# A nanobody on the loops of a bacterial rhodanese

The surface our nanobody covered was mostly loops, with a helix end at one edge, offering exposed backbone alongside hydrophobic side chains. It belonged to our target, a bacterial rhodanese. Every structure and binding outcome here was computed by a predictive model, not measured.

The target sequence: MSAVTDIAPASSPAALAHFEAQFAFETDCWDVHEALTAGRADFVLLDVRGSDKYGSGHVPGALDLAHRKIIGSTIARYPDATVFVVYCAGPHCNGAARAAIRLARLGRPVKIMTGGIAGWLDEGFALSA

The starting nanobody: QLQLVETGGGLVKPGGSLRLSCVVSGFTDDLAVMAWVRQAPGKELEWVSSIYQINGDTYYEDSVKGRFTISTDNAKNTLYLQMSSLKPEDTAVYYCARNEGLGGGYAYWGQGTQVTVSS

Computed backbone of the complex, before any changes:
């Protein structure tokens, strides 16, 4: 028995519920890019890495809002139904999760764009500066 | 009371250039996404290009990339589309459009300006 199967997979109903729920929390770089390049972005995209990293290169159409700056006053300009999509540098940083927690505590709909900057570049998509 | 008024359309030969203008009047909002959308005869609306008011970031539909340039002049509240290397396939009514910056479709539209590219 390998380390992969030493813990058995979840039952199919539990696995279905788990993996379906991930789409409620996450989106990917491809879907975000498709929305932006089709002129159909129905979300606010936030780069949560901080102004220096934003200035060095960001997803075009993203707003600069570091996760530590996500508070009631900085979010107040957005209607309650606004859907936020947040990203950070890549799978090795937790800034997107920290941003999503802050938005959720403020009662705001939020998803994480998985992959962040690293995933965006892996798809071959360009950055703005 | 937001109003969008396009100008600059006309008849031009293939390979020619035109600059479309869209004057925006009414309230200002730095979250706005401004766009050009076109409709060729008998075709559906086709998004052409967008510009994000807050930072100037742009996107282009693939067939216009490298030929069209979207820009703004904030002092004049004007959106532009510089069109170069025009092709007969670019013949359309061009609309200036603006969303609320919050998602959903483009909520505000101008009346359109005709661009005809013909020999």
């Amino acid at each position: 028995m390998s380390a992969v199967t030493d813990i058995a997979p979840a039952s199919s109903p539990a696995a279905l519920a788990h993996f379906e729920a991930q789409f409620a929390f996450e989106t990917d770089c491809w879907d975000v890019h498709e929305a932006l390049t089709a002129g159909r972005a129905d979300f606010v995209l936030l780069d949560v890495r901080g102004s220096d990293k934003y200035g060095s290169g960001h997803v075009p159409g993203a707003l600069d809002l570091a996760h530590r700056k996500i508070i009631g006053s900085t979010i107040a300009r957005y209607p309650d139904a606004t859907v936020f999509v947040v990203y950070c540098a890549g799978p090795h940083c937790n800034g997107a999760a920290r941003a999503a927690i802050r938005l959720a505590r403020l009662g705001r709909p939020v998803k994480i764009m998985t992959g962040g900057i690293a995933g965006w570049l892996d798809e071959g998509f360009a950055l703005s500066a | 009371q937001l109003q969008l008024v396009e100008t600059g359309g006309g008849l031009v030969k293939p390979g020619g250039s035109l600059r479309l203008s869209c004057v925006v009047s009414g309230f200002t909002d730095d979250l706005a996404v401004m766009a050009w959308v076109r409709q060729a005869p008998g075709k559906e609306l086709e998004w052409v290009s967008s510009i994000y008011q807050i930072n100037g970031d742009t996107y282009y539909e693939d067939s216009v990339k490298g030929r069209f340039t979207i820009s703004t002049d904030n002092a004049k509240n004007t959106l532009y589309l510089q069109m170069s290397s025009l092709k007969p396939e670019d013949t359309a009514v061009y609309y200036c459009a603006r969303n609320e910056g919050l998602g959903g479709g483009y909520a505000y539209w101008g009346q359109g300006t005709q661009v005809t590219v013909s020999s």

We number sequentially along each chain, without an antibody scheme. Initially, the binder's CDR2 lay along target residues His58 to Leu63, CDR1 met Arg77 and Tyr78, and CDR3 touched Tyr78 and Gly39. Each variant was made from the best design so far, the baseline, and compared with it.

## CDR2 and its flanking loops

As a variant of the baseline, Leu31Tyr + Asn55Gly was predicted to be a far weaker binder. Binder Leu31 had rested against target Arg77 and Tyr78, while Asn55 hydrogen-bonded to target Tyr54 and the Ala62 backbone. Glycine has no side chain to offer such bonds, a plausible cost, but no reliable pose emerged to show it.

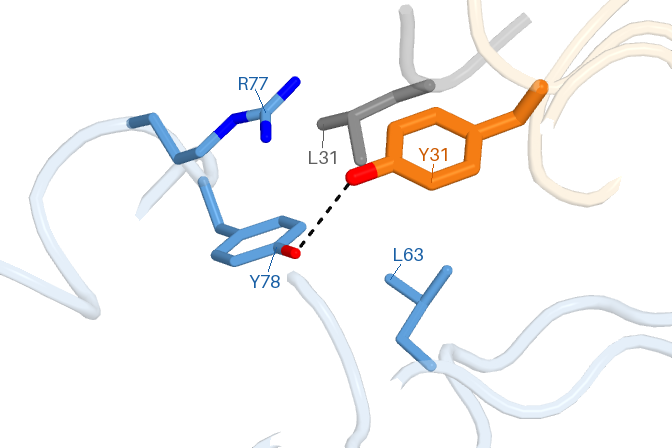
Leu31Tyr near target Leu63, Arg77 and Tyr78, with the old side chain gray, the new one orange and target residues blue. Here and below, any dashes link polar atoms that lie close in one sampled model; the text goes by what most predictions agree on, which may be fewer bonds.

Next came Leu31Tyr + Ile54Asp + Asn55Phe + Asp57Asn, modelled as a far looser binder than the baseline. Binder Ile54 had touched target Leu63, and Asp57 had hydrogen-bonded to target His58, Ser128 and the Gly61 backbone. The new contacts were uncertain, but charging a hydrophobic position while altering its polar neighbours may have spoiled the match.

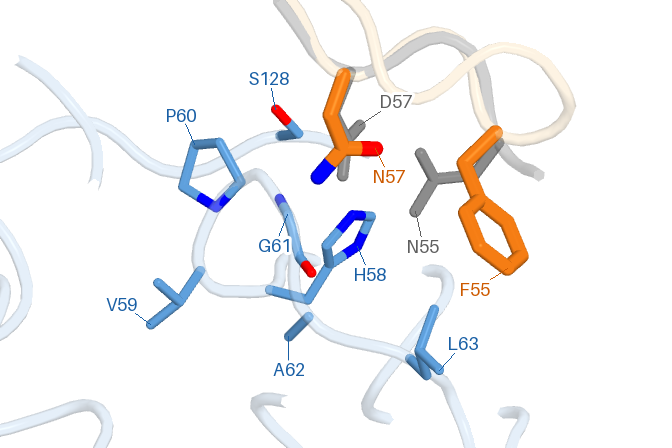
Asn55Phe + Asp57Asn, overlaid on the baseline pose, beside target His58 to Leu63 and Ser128.

Predicted affinity after Tyr59Ile + Gly103Tyr stood about level with the baseline, which we kept. Binder Ile59 still touched target Thr37 and Pro60 but lost tyrosine's contact with Leu36 and its bond to the Pro60 backbone. Binder Tyr103 only grazed target Asp42, and the pose shifted. Perhaps hydrophobic packing supplied much of what position 59 needed.

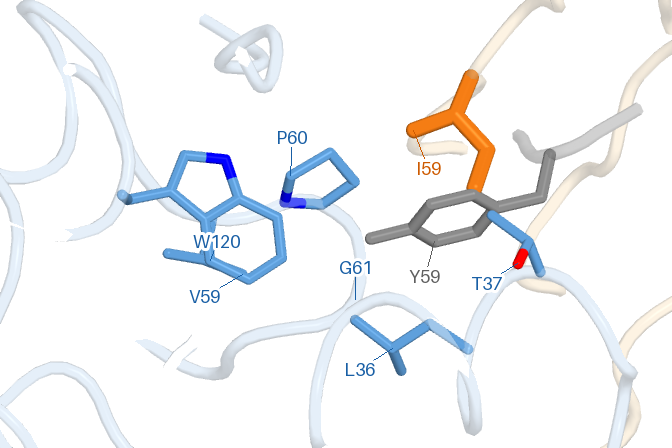
Tyr59Ile with target Leu36, Thr37 and Pro60.

The variant Leu31Tyr + Gly103Tyr + Gly104Ala + Tyr106Lys was computed to bind far more weakly than the baseline. The binder's glycines had skimmed the target around Ala41, and Tyr106 had leaned on target Gly39. Stiffening CDR3 or losing that ring could have hurt, though the model could not place this variant with confidence.

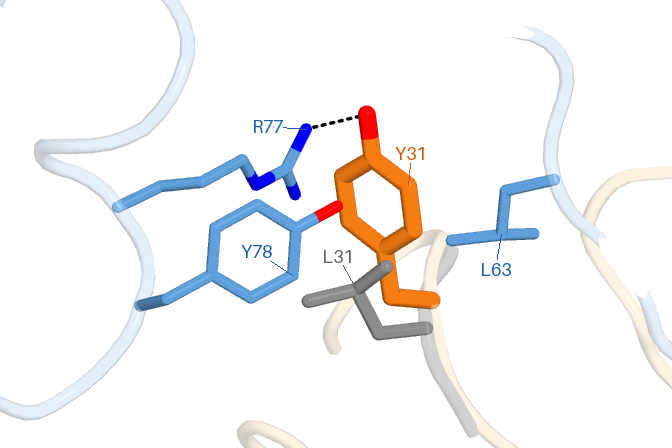
Leu31Tyr beside target Leu63, Arg77 and Tyr78.

We then evaluated Leu31Val + Asp57Ser, and the prediction was a much looser binder than the baseline. No dependable pose remained. Both binder side chains became shorter, so valine may have fallen short of target Arg77 and Tyr78, and serine of aspartate's hydrogen-bond partners.

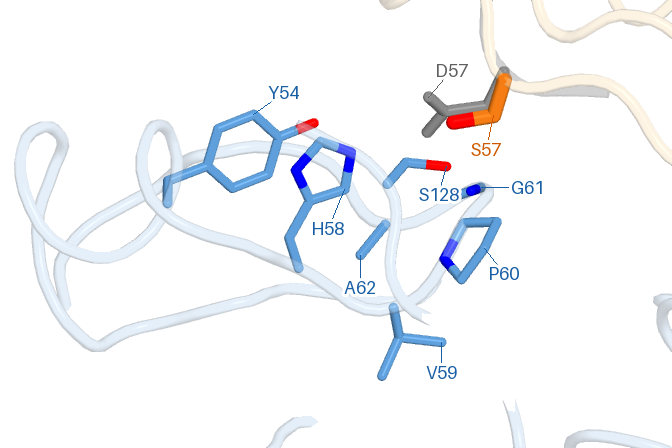
Asp57Ser, laid onto the baseline pose, near target His58, Gly61 and Ser128.

Expected affinity after Asp57Tyr + Tyr59Trp stood far below the baseline's. Both original binder residues had fitted against target Pro60 and bonded to that loop's backbone. Larger rings might have crowded this spot, although their placement was unresolved.

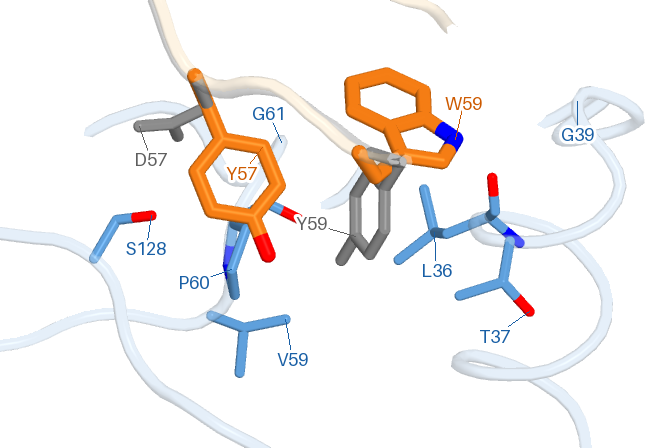
Asp57Tyr + Tyr59Trp on the baseline pose, with target Leu36, Thr37, Pro60 and Gly61.

Relative to the baseline, Tyr52Asn + Leu102Val was a far weaker binder in the model. Binder Tyr52 had covered target Gly61, and Leu102 had met target Tyr78. Glycine leaves room for a ring to lie against the backbone, so the smaller replacements plausibly surrendered useful packing. No trustworthy pose was available to check.

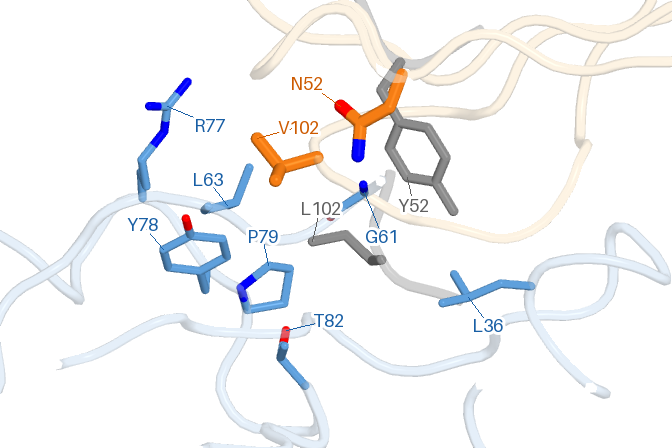
Tyr52Asn + Leu102Val on the baseline pose, near target Leu36, Gly61 and Tyr78.

With Asn55Glu + Asp57Tyr, the result was predicted to bind far more loosely than the baseline. These binder positions had held short polar groups against the target backbone at Gly61 and Ala62. Glutamate and tyrosine can also form hydrogen bonds, but their reach may have been unsuitable, and the model settled on no clear arrangement.

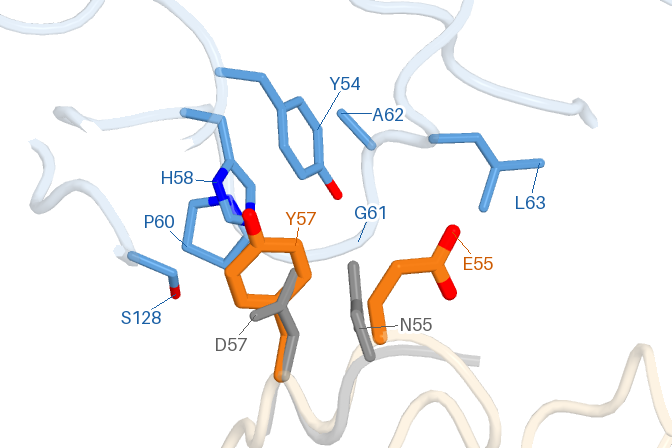
Asn55Glu + Asp57Tyr on the baseline pose, with target Tyr54, His58, Gly61 and Ala62.

Computed affinity after Asp30Asn + Tyr52His fell far below the baseline's. The binder gave up the charge behind its salt bridge to target Arg77 and put a smaller, more polar ring at the position facing Gly61. Without a credible pose, either remained a possible cause.

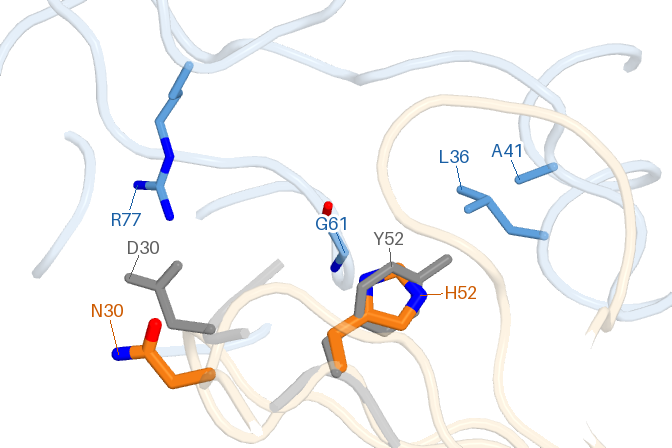
Asp30Asn + Tyr52His on the baseline pose, near target Leu36, Gly61 and Arg77.

## CDR3 and the surface around target Ala41

As a variant of the baseline, Asn55Leu + Leu102Met + Gly103Leu + Tyr106Val was expected to be a much weaker binder. Leucine could not reproduce binder Asn55's side-chain hydrogen bonds, and valine offered target Gly39 less surface than Tyr106 had. Those losses may have mattered, but the new interface was undefined.

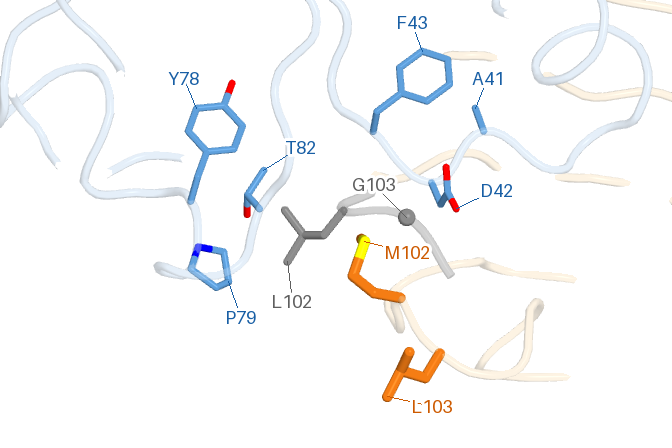
Leu102Met + Gly103Leu on the baseline pose, beside target Ala41, Asp42, Phe43 and Tyr78.

Next came Leu31Tyr + Leu102Phe, modelled as a tighter binder than the baseline. Where binder Leu102 had touched target Tyr78, Phe102 settled against Asp42, Phe43 and Val44. Binder Tyr31 only brushed target Val44 and Tyr78. The pose moved, letting binder Tyr52 bond to the target's Leu36 backbone, while binder Asp30 lost its salt bridge to Arg77.

The broad phenylalanine ring seemed the likelier contributor, given its hydrophobic neighbours, but neither replacement was tested alone. Both entered the new baseline.

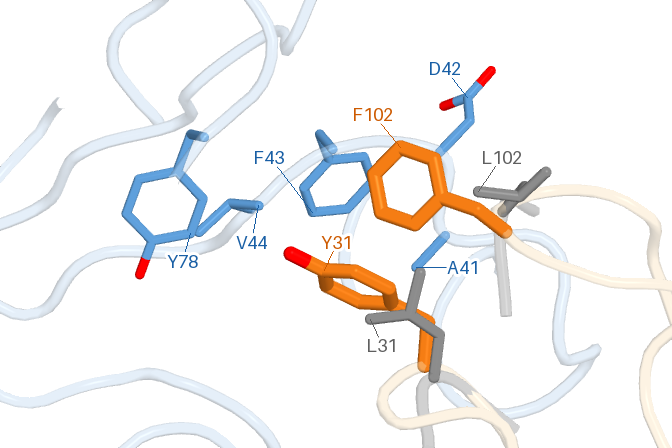
Leu31Tyr + Leu102Phe, with the old binder laid onto the new pose, near target Asp42, Phe43, Val44 and Tyr78.

Predicted affinity after Tyr52Arg + Gly103Asp stood far below this baseline's. Binder Tyr52 had nestled against target Leu36, Pro60 and Gly61, and Gly103 had shared a backbone-to-backbone hydrogen bond with target Ala41. No convincing pose emerged. Arginine may have suited that nonpolar patch poorly, and aspartate may have been repelled by target Asp42.

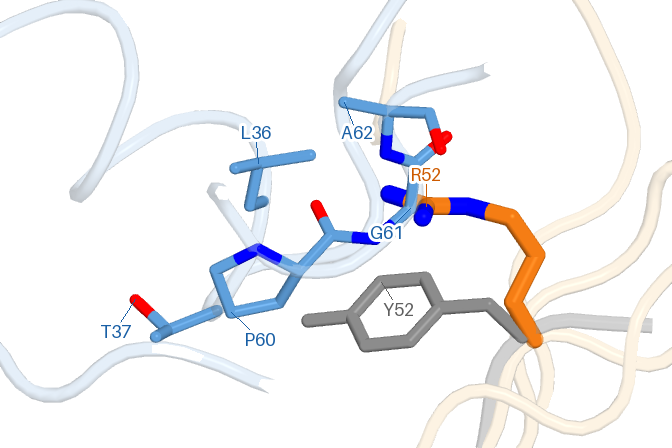
Tyr52Arg on the baseline pose, with target Leu36, Pro60 and Gly61.

The variant Met34Asn + Asn99Thr + Gly101Tyr + Ala107Asp was computed to bind far more strongly than the baseline. Binder Gly101 had made no lasting contact, whereas Tyr101 lay against target Pro79 and hydrogen-bonded through its own backbone to target Thr82. Aromatic rings pair well with proline, which may explain part of the gain. Binder position 99 traded a faint touch on target Gly39 for one on Ala41, and positions 34 and 107 still had no steady partner.

The pose shifted again. Binder Asp29 formed a salt bridge with target Arg77, and Tyr31 met target Leu63 and Arg77, while Tyr52 let go of target Leu36 and Pro60. We could not apportion the credit, and all four replacements were carried forward.

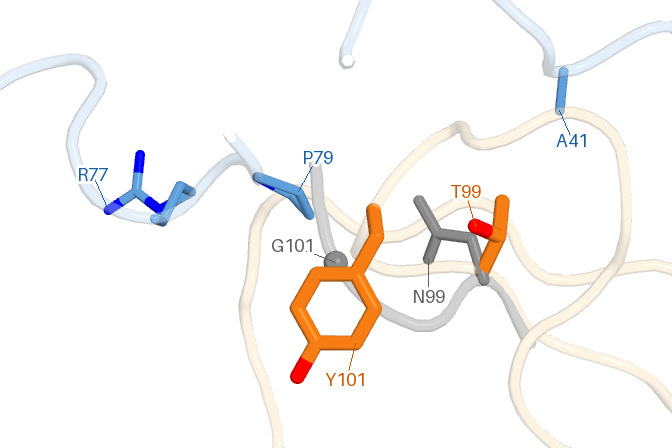
Asn99Thr + Gly101Tyr, with the old binder laid onto the new pose, near target Ala41, Arg77 and Pro79.

## Around target Gly61 and Gly39

We then evaluated Asp57Gly + Tyr101Phe, and the prediction was a far looser binder than the baseline. Phenylalanine retained the ring and backbone that binder Tyr101 had used, whereas glycine removed the Asp57 side chain facing target His58, Gly61 and Ser128. That made position 57 the likelier cause, though no reliable pose confirmed it.

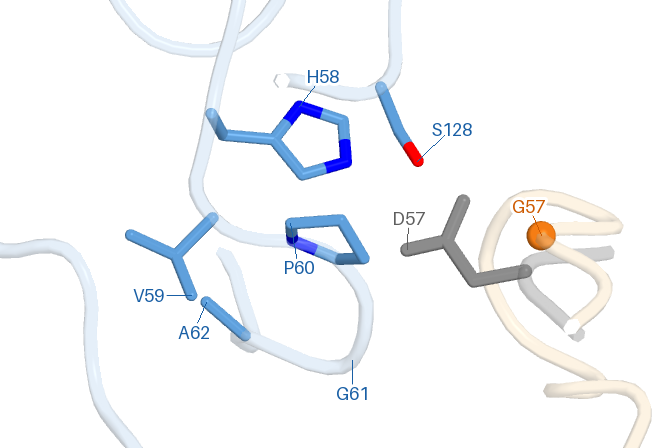
Asp57Gly beside target His58, Pro60, Gly61 and Ser128.

Modelled affinity after Tyr52Thr + Tyr106Gln stood far below the baseline's. Binder Tyr52 had covered target Gly61, and Tyr106 had bonded to the target's Gly39 backbone. The smaller side chains may have reached neither, but their positions remained uncertain.

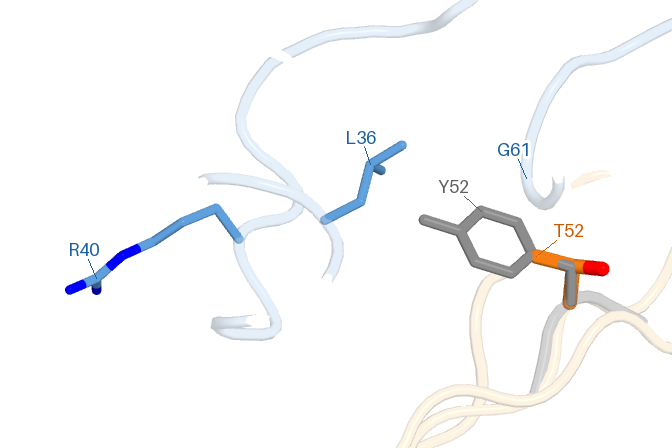
Tyr52Thr on the baseline pose, near target Leu36, Arg40 and Gly61.

## The whole interface

The best design overall carried Leu31Tyr + Met34Asn + Asn99Thr + Gly101Tyr + Leu102Phe + Ala107Asp. It was predicted to bind far better than the start, with a confidently modelled interface.

Its sequence: QLQLVETGGGLVKPGGSLRLSCVVSGFTDDYAVNAWVRQAPGKELEWVSSIYQINGDTYYEDSVKGRFTISTDNAKNTLYLQMSSLKPEDTAVYYCARTEYFGGGYDYWGQGTQVTVSS

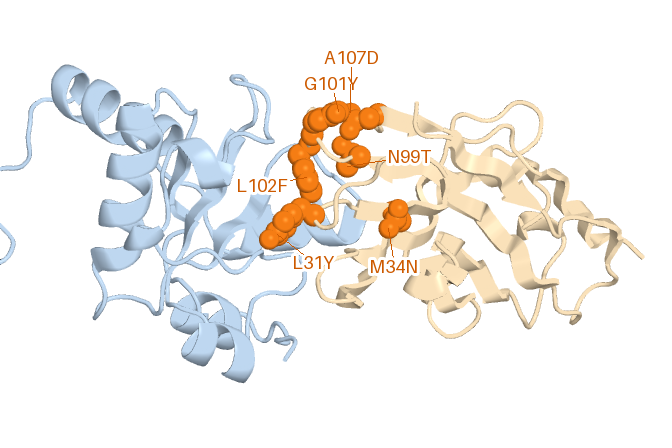
The final complex, with the target pale blue, the binder pale orange and side chains that differ from the start as orange spheres.

So what did this target want? In CDR2, the predictions favored short polar side chains, Asn55 and Asp57, bonding to the target backbone at Gly61 and Ala62 and to Tyr54, His58 and Ser128. Around them they favored binder aromatics: Tyr52 over target Gly61, Tyr106 at target Gly39, and the unvaried framework Trp47 along target Thr37 to Gly39. Binder position 59 appeared to need packing against target Thr37 and Pro60, which tyrosine or isoleucine supplied.

In CDR3, they favored Tyr101 against target Pro79 and Phe102 among target Ala41, Phe43, Val44 and Tyr78. CDR1 completed the interface, with acidic Asp29 and aromatic Tyr31 at target Arg77.

The predictions disfavored every variant that replaced binder Tyr52, Asn55, Asp57 or Tyr106. Those replacements always came with others, so the advice is an inference: avoid shrinking those rings or altering that polar pair, and seek extra aromatic packing from CDR3.